# A minibinder for the helical face of a VapC ribonuclease

The target, a VapC toxin family PIN domain ribonuclease from Chloroflexota: MSVADEPGLFFMDTNVLVYGFDSTAPRKKELARQLIAGALAARNGIISTQVVQEFVSLALRRFAQPMNVTECRVYLQATLLPLCQYFPSLSSYDRALLIVQETGYHFYDALIVTAALESGCRTLYSEDLQHGRTIQGLSIVNPFLGLP

The starting design, a 78-residue minibinder: MELAEEAYKLMEEAVSGDVDLESALSTYKQMLKENSDDMSDEDIEEDLFSFKAFVLFFKKFDDDDDDDDDDFFRRLRQ

Here is the predicted structure of the unmutated complex.
């Protein structure tokens, strides 16, 4: 029951997971794997069903080294599902629209912010969102800032 | 706490082959017991499975050698 209740929880956007497979950016790959491994071990990092969907779609078609279905099923079971602690409710869509109104973000980015807020995270790790911004107490952080 | 950093270092050593997988799993199990009073036996087994799968998956991915998906599944289940 208490897996996702700790103070200082962080949420990982899809690009964090993707960098764990990007051999063209070895420093970002290393940091991404550190974040993923740490989240599995300390139970302090989470993702949503949306992040699972986005990751799997990219892994099957867009990785330089695409995963086959067998590989995706293994990674899903071993890594994505243990991290996936947020499942949206119907009210989450309305809340995401309020986030769009507040921030001007694209709707799917607002859904990620909503997931991080509703799961109780203090930090959202994302390369694509605005580093340093705070939205309703959620700090958006680019963990890859300054890395090649 | 530093559990996340220590866990990553151990996983990385196992992926590279500097430490064999069984030794890494034993060490990781001890780390979980020492760093959490609240983990049930079921929680520990789930974390060991995730650790094992992380190592085996990224060892296979980084190796890029070829594969053996059936062997990978067999090793993961055992």
């Amino acid at each position: 029951m208490s897996v996702a209740d700790e103070p200082g929880l962080f949420f990982m956007d899809t690009n964090v997971l993707v960098y764990g497979f990007d051999s063209t950016a070895p420093r970002k790959k290393e940091l991404a794997r550190q974040l993923i491994a740490g989240a599995l071990a300390a139970r302090n990092g989470i993702i949503s069903t949306q992040v699972v969907q986005e990751f799997v779609s990219l892994a099957l078609r867009r990785f330089a080294q695409p995963m086959n279905v067998t590989e995706c099923r293994v990674y899903l079971q071993a890594t994505l599902l243990p991290l996936c602690q947020y499942f949206p409710s119907l009210s989450s869509y309305d809340r995401a629209l309020l986030i769009v109104q507040e921030t001007g973000y694209h709707f799917y980015d607002a859904l990620i912010v909503t997931a991080a807020l509703e799961s109780g995270c203090r930090t959202l790790y994302s390369e694509d969102l605005q580093h340093g911004r705070t939205i309703q107490g959620l700090s958006i952080v680019n963990p890859f800032l300054g890395l090649p | 706490m530093e559990l996340a950093e220590e866990a990553y270092k151990l996983m990385e050593e196992a992926v590279s082959g500097d430490v064999d997988l069984e030794s890494a799993l034993s060490t990781y199990k001890q780390m979980l017991k020492e760093n959490s009073d609240d983990m049930s036996d079921e929680d520990i087994e789930e974390d060991l499975f995730s650790f094992k799968a992380f190592v085996l998956f990224f060892k296979k991915f980084d190796d890029d050698d070829d594969d053996d998906d059936d062997d990978f599944f067999r090793r993961l289940r055992q």

The site was mostly helical. The binder's helix 1 lay along the target's E30 to A41, helix 3 reached F21 and the stretch from Q65 to A78, and helix 4 sat by T70 and V74. All structures and changes in binding here were computed, not measured. At each step, a script made substitutions in the parent, the best design up to that point.

## Helix 1 and the polar contacts around it

Step 1 combined A7V and D62E. The binder's A7 had grazed the target's A41, and D62 had formed a salt bridge with the target's R33. The pair was predicted to render the binder less potent than the parent, and was dropped. No reliable pose emerged. Glutamate keeps the charge but reaches farther, so the bridge may depend on length, though valine could also have been responsible.

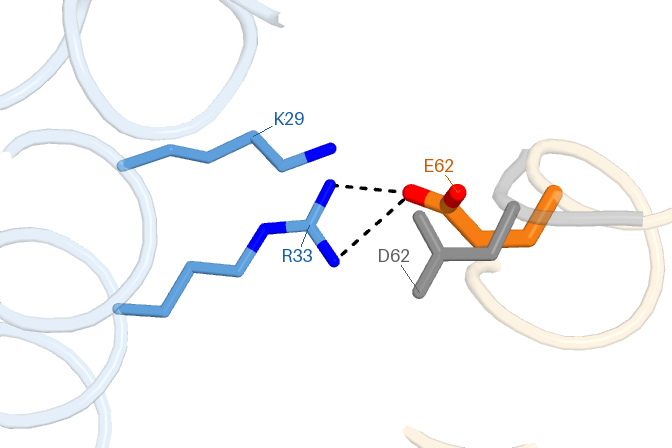
D62E beside the target's K29 and R33, with the old side chain in gray, the new one in orange and target residues in blue. Each close-up shows one of several predicted models, with close polar atoms joined by dashes; a bond that most other predictions lack is treated as absent in the text.

Step 2 made E12I, D69S and F73Y. The binder's E12 had sat near the like-charged target E30. D69 had hydrogen-bonded to the target's N68 and rested on T70, close to the acidic E71, while F73 had touched T70 and V74. With these introduced, the computed verdict was no real change, so the parent stayed. The pose shifted, with I12 against the target's R33, S69 on T70 and Y73 on V74. Relief from charge repulsion may have been offset by lost contacts.

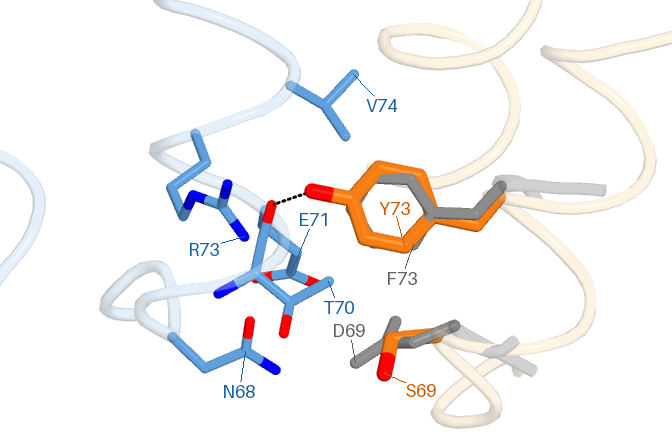
F73Y and D69S with the target's N68, T70, E71, R73 and V74.

Step 3 paired S50M with D62Y. The binder's S50 had hydrogen-bonded to the backbone of the target's A78, and D62 had bridged to R33. Predicted binding weakened sharply, and the pair was discarded. The binder could not be placed with confidence. Methionine lacks serine's hydroxyl and tyrosine lacks aspartate's charge, so two polar anchors were probably lost at once.

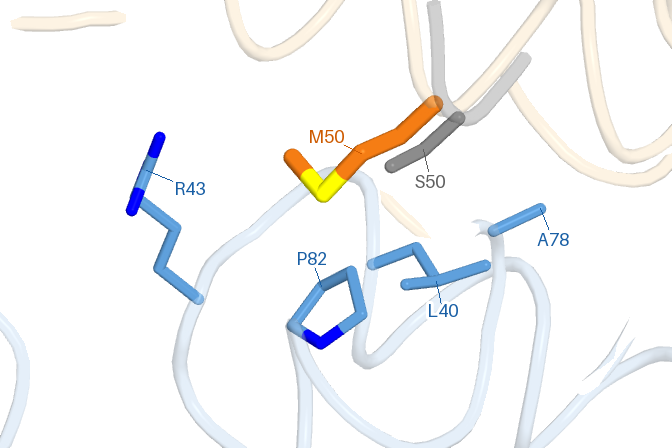
S50M, laid onto the parent's pose, with the target's L40, R43, A78 and P82.

Step 4 tried D62R and D64E, changing the partner of the target's R33 and a loop residue that had hydrogen-bonded to the target's Q65. In the model they seemed to diminish affinity, and neither was kept. The pose was again uncertain. An arginine facing R33 would plausibly replace attraction with repulsion.

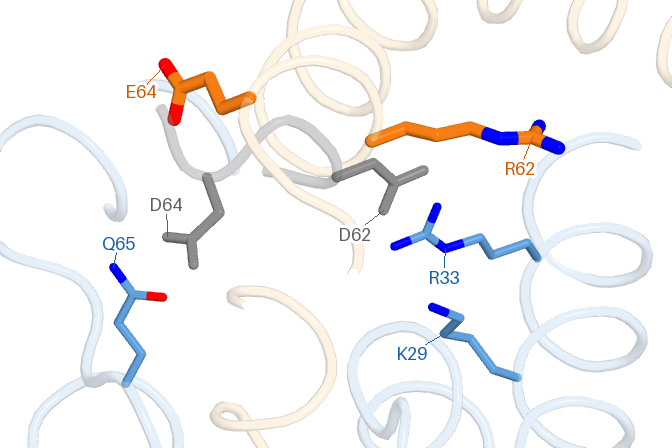
D62R and D64E with the target's K29, R33 and Q65.

Step 5 introduced A4I and D47S. The binder's A4 had rested on the target's G38, and D47 had formed a salt bridge with R43. The binder bearing both was predicted to stick less well than the parent and was set aside. It had no dependable pose. Glycine lets a neighbouring helix come very close, so isoleucine may have been too bulky, and serine could not replace the charge pair.

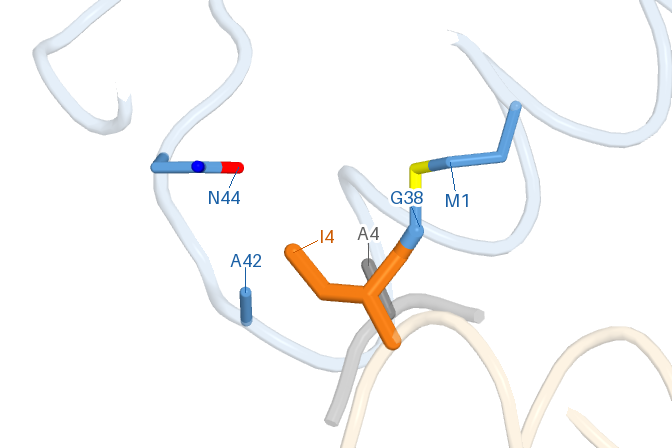
A4I with the target's M1, G38, A42 and N44.

Step 6 combined D62H, at the bridge to the target's R33, with L76Q, whose leucine had only brushed the target's V74. Against the parent, this was predicted to leave a poorer binder, and it went no further. No convincing pose was found. Every replacement of D62 had now fared badly, which suggested a need for a short acid, although each had come with another substitution.

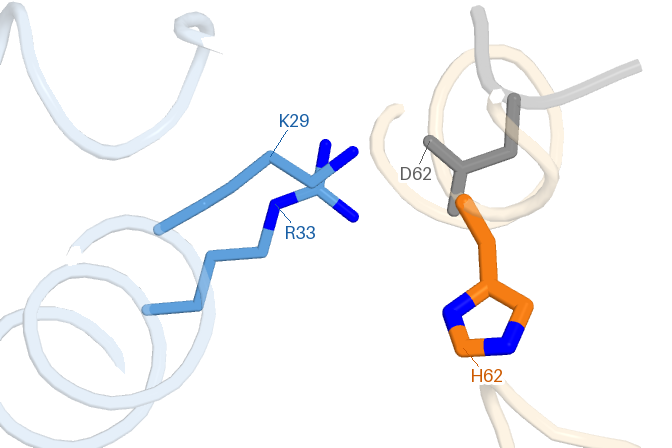
D62H with the target's K29 and R33.

Step 7 made A4Y, F58E and D64S. The binder's A4 had touched the target's G38, F58 had nestled among F21, R33 and Y75, and D64 had bonded to Q65. The trio was predicted to render the binder far less potent, and was rejected. Its placement was unresolved. A charge in place of a ring among aromatic neighbours is a likely cost, as is a large ring against G38.

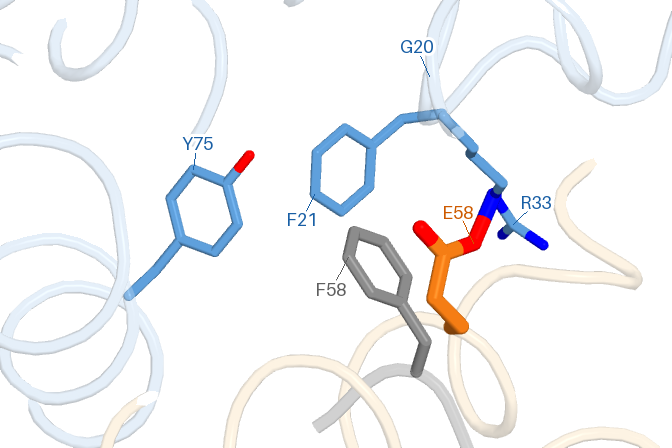
F58E with the target's G20, F21, R33 and Y75.

Step 8 tried L3Y and D43Y. The binder's L3 had leaned on the target's A41, and its D43 had scarcely reached the target's R43. With both in place, the modelled verdict was little change, and the parent was retained. Y3 covered the target's A41 and A42, while Y43 remained marginal. This edge apparently had room for rings without rewarding them.

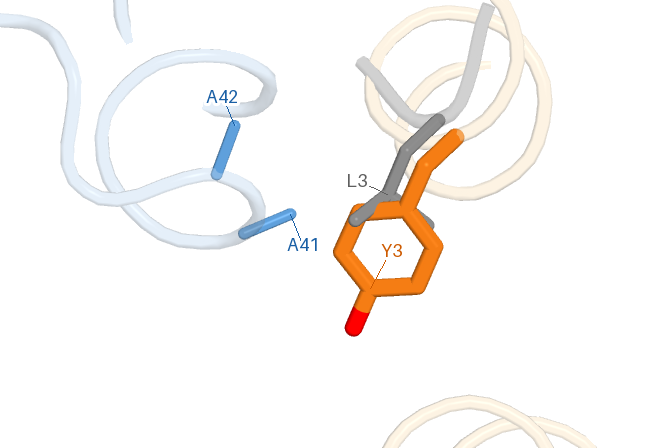
L3Y with the target's A41 and A42.

## Helix 3 and the target's F21 and Y75

Step 9 made a single substitution, F57L. The phenylalanine had contacted the target's F21, M67, E71, V74 and Y75. With leucine, predicted binding improved, and this became the parent. L57 touched just E71 and Y75, but the binder's K60 now packed against the target's E71, and its F61 against M67. The smaller side chain probably let its neighbours settle closer.

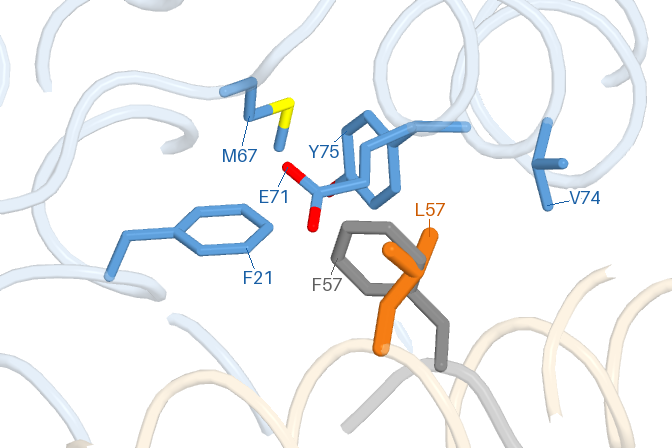
F57L with the target's F21, M67, E71, V74 and Y75.

Step 10 brought E2S, F58Y and D69N. The binder's F58 had lain against the target's F21, R33 and Y75, while neither E2 nor, in this parent, D69 had a stable contact. The set seemed to enhance computed affinity and was carried forward. Y58 kept the packing and added a hydrogen bond to Y75, while S2 and N69 made no lasting contact. That bond may have helped, but so might the removal of two negative charges from an acidic binder.

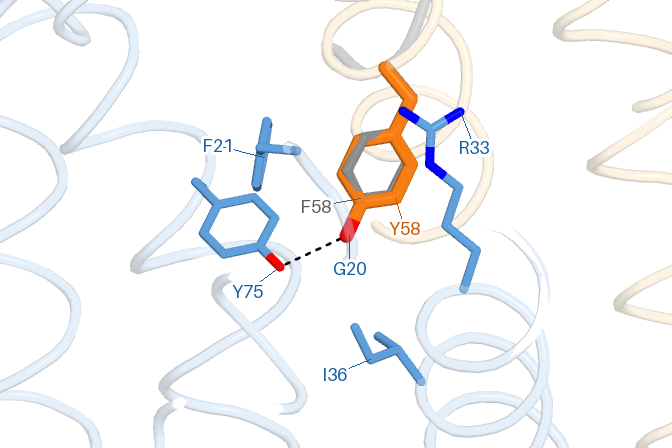
F58Y with the target's G20, F21, R33, I36 and Y75.

## The target's E30 to A41 helix and its neighbours

Step 11 paired Y8F with S36Q. The binder's Y8 had lain across the target's R33, Q34 and A37, and S36, in a loop, had lacked a regular partner. The binder bearing them was predicted to stick far worse than the parent, so it was dropped. F8 kept the same neighbours and Q36 found none, but the binder's M11 lost the target's A37, and its Y28 lost A41. Packing along this target helix appeared to have loosened.

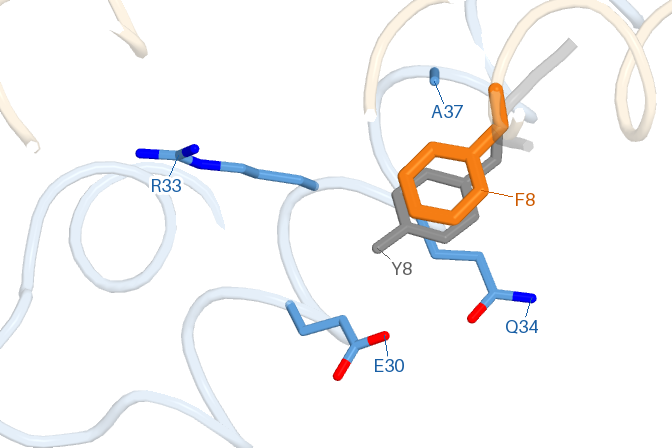
Y8F with the target's E30, R33, Q34 and A37.

Step 12 combined Y8F with E12R, changing the same tyrosine and the glutamate near the target's E30. Against the parent, the prediction was a poorer binder, and the pair was not kept. R12 formed a salt bridge with E30, which F8 also touched. However, the binder's Y28 again lost the target's A41, and its F54 lost R33. Both setbacks shared Y8F, suggesting that the hydroxyl mattered.

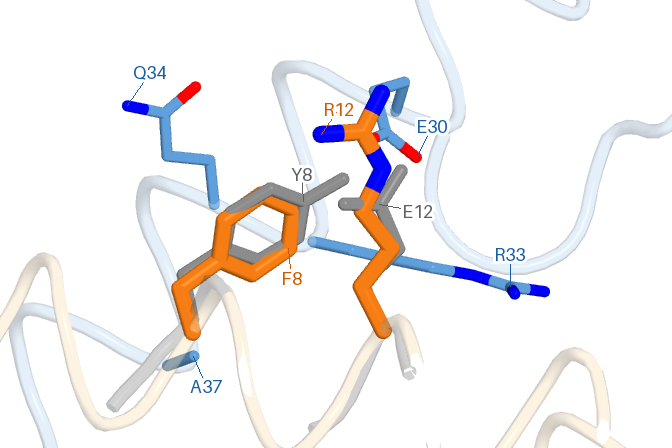
Y8F and E12R with the target's E30, R33, Q34 and A37.

Step 13 made S36Q and E46Q, at two binder positions without consistent target contacts. They were predicted to render the binder more potent, and both entered the parent. Q36 hydrogen-bonded to the backbone of the target's A41, and Q46 to that of Q77. Glutamine's long, neutral amide suits exposed backbone, which may explain the gain. The result also made Y8F the likelier cause of the loss in step 11.

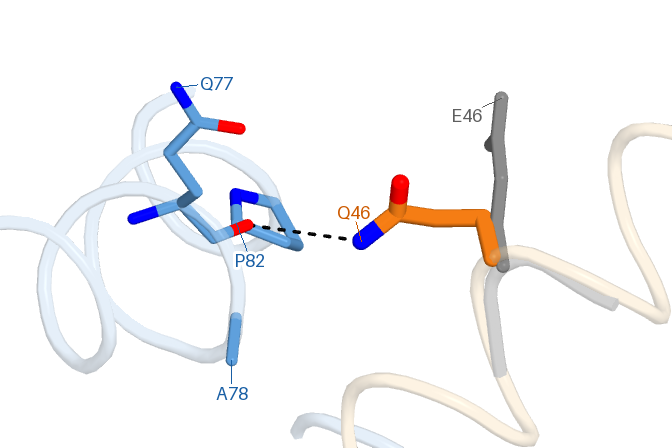
E46Q with the target's Q77, A78 and P82.

Step 14 tried E12K and F54L. The binder's E12 had held no steady contact in this parent, and F54 had pressed on the target's R33 and A37. With these introduced, the computed verdict was improvement, and both were carried forward. K12 formed a salt bridge with the target's E30, L54 moved onto Y75, and the binder's S50 packed against A78. The binder's Y58 lost its contacts with G20 and Y75, including the hydrogen bond, so that bond was apparently dispensable. Charge pairing, repacking or both could explain the gain.

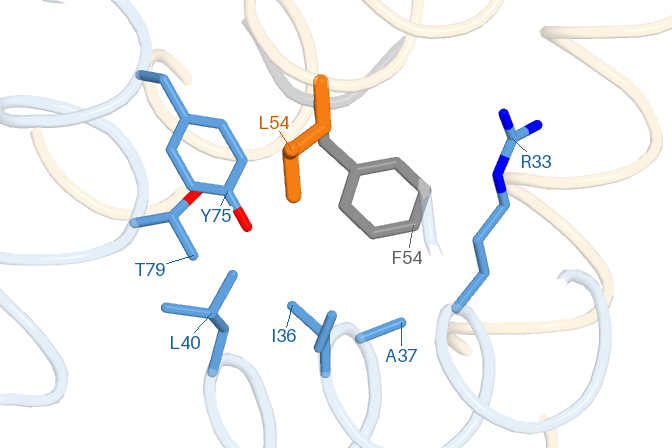
F54L with the target's R33, I36, A37, L40, Y75 and T79.

## The rim and the target's Q65 loop

Step 15 introduced D43T and D70L. The binder's D43 had only skimmed the target's R43, and D70 had rested on T24. Predicted binding held roughly steady, and the parent stayed. T43 remained at the fringe and L70 had no persistent contact, so neither aspartate seemed to contribute much.

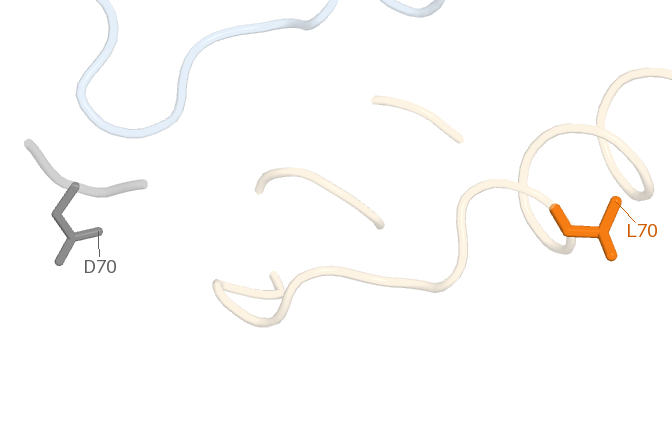
D70L, with the parent laid onto the new pose and no target residue close enough to draw.

Step 16 combined L32V and F61W. The binder's L32 had lightly touched the target's A41, and F61 had sat among F21, Q65, M67 and E71. The pair seemed to leave modelled affinity intact and was not adopted. W61 kept those neighbours and added a hydrogen bond to the Q65 backbone, while both V32 and the binder's Q36 lost their contacts with A41. The gain and losses may have cancelled.

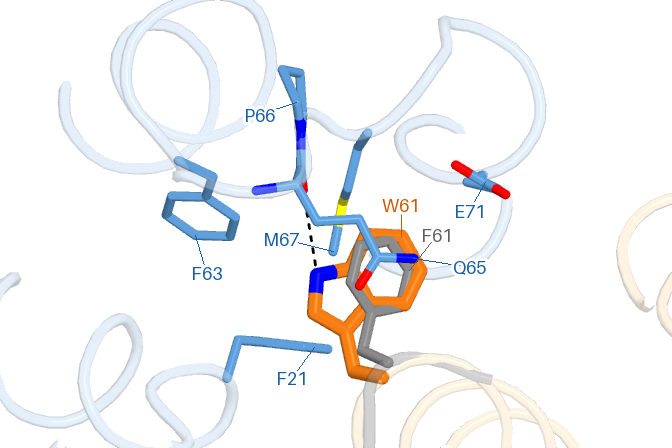
F61W with the target's F21, F63, Q65, P66, M67 and E71.

## The whole interface

The best design came from step 14 and carried E2S, E12K, S36Q, E46Q, F54L, F57L, F58Y and D69N. It was predicted to bind far better than the start, with a confidently modelled interface.

Its sequence: MSLAEEAYKLMKEAVSGDVDLESALSTYKQMLKENQDDMSDEDIEQDLFSFKALVLLYKKFDDDDDDDNDDFFRRLRQ

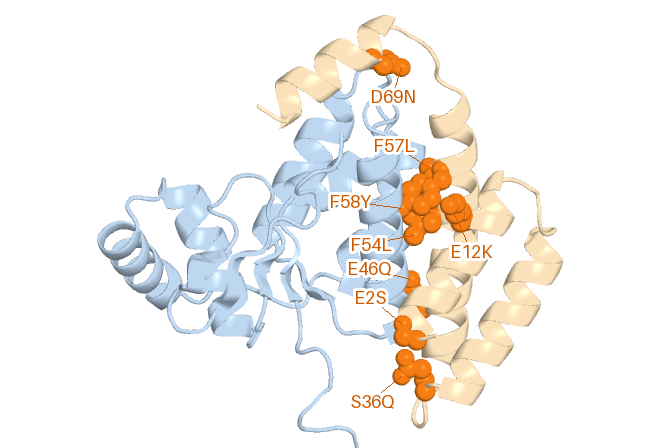
The final complex, with the target in pale blue, the binder in pale orange and side chains that differ from the start as orange spheres.

Along the target's E30 to A41 helix, the predictions favored a small binder residue at 4, lysine at 12 opposite E30, and tyrosine at 8, which ended up hydrogen-bonded to the E30 backbone. The binder's L3, M11 and Y28 covered the target's alanines.

On helix 3, they favored leucines at 54 and 57 against the target's Y75, and aromatic rings at 58 and 61 against F21. Only F57L was tested alone, so it is the firmest lesson. Helix 4 finished on a different patch from where it began, with the binder's F72, F73 and L76 spread over the target's V18, F21, L58 and F63, a move not traced to any one substitution.

Around that packing, the favored binder kept D62 against the target's K29 and R33, D47 against R43, and K60 against E71. Its Q36, Q46 and S50 supplied neutral polar groups to the target's backbone. The predictions argued against replacing D62, D47 or S50, adding bulk at 4, putting an acid at 58, or removing the hydroxyl from Y8, though each of those changes was seen only alongside others.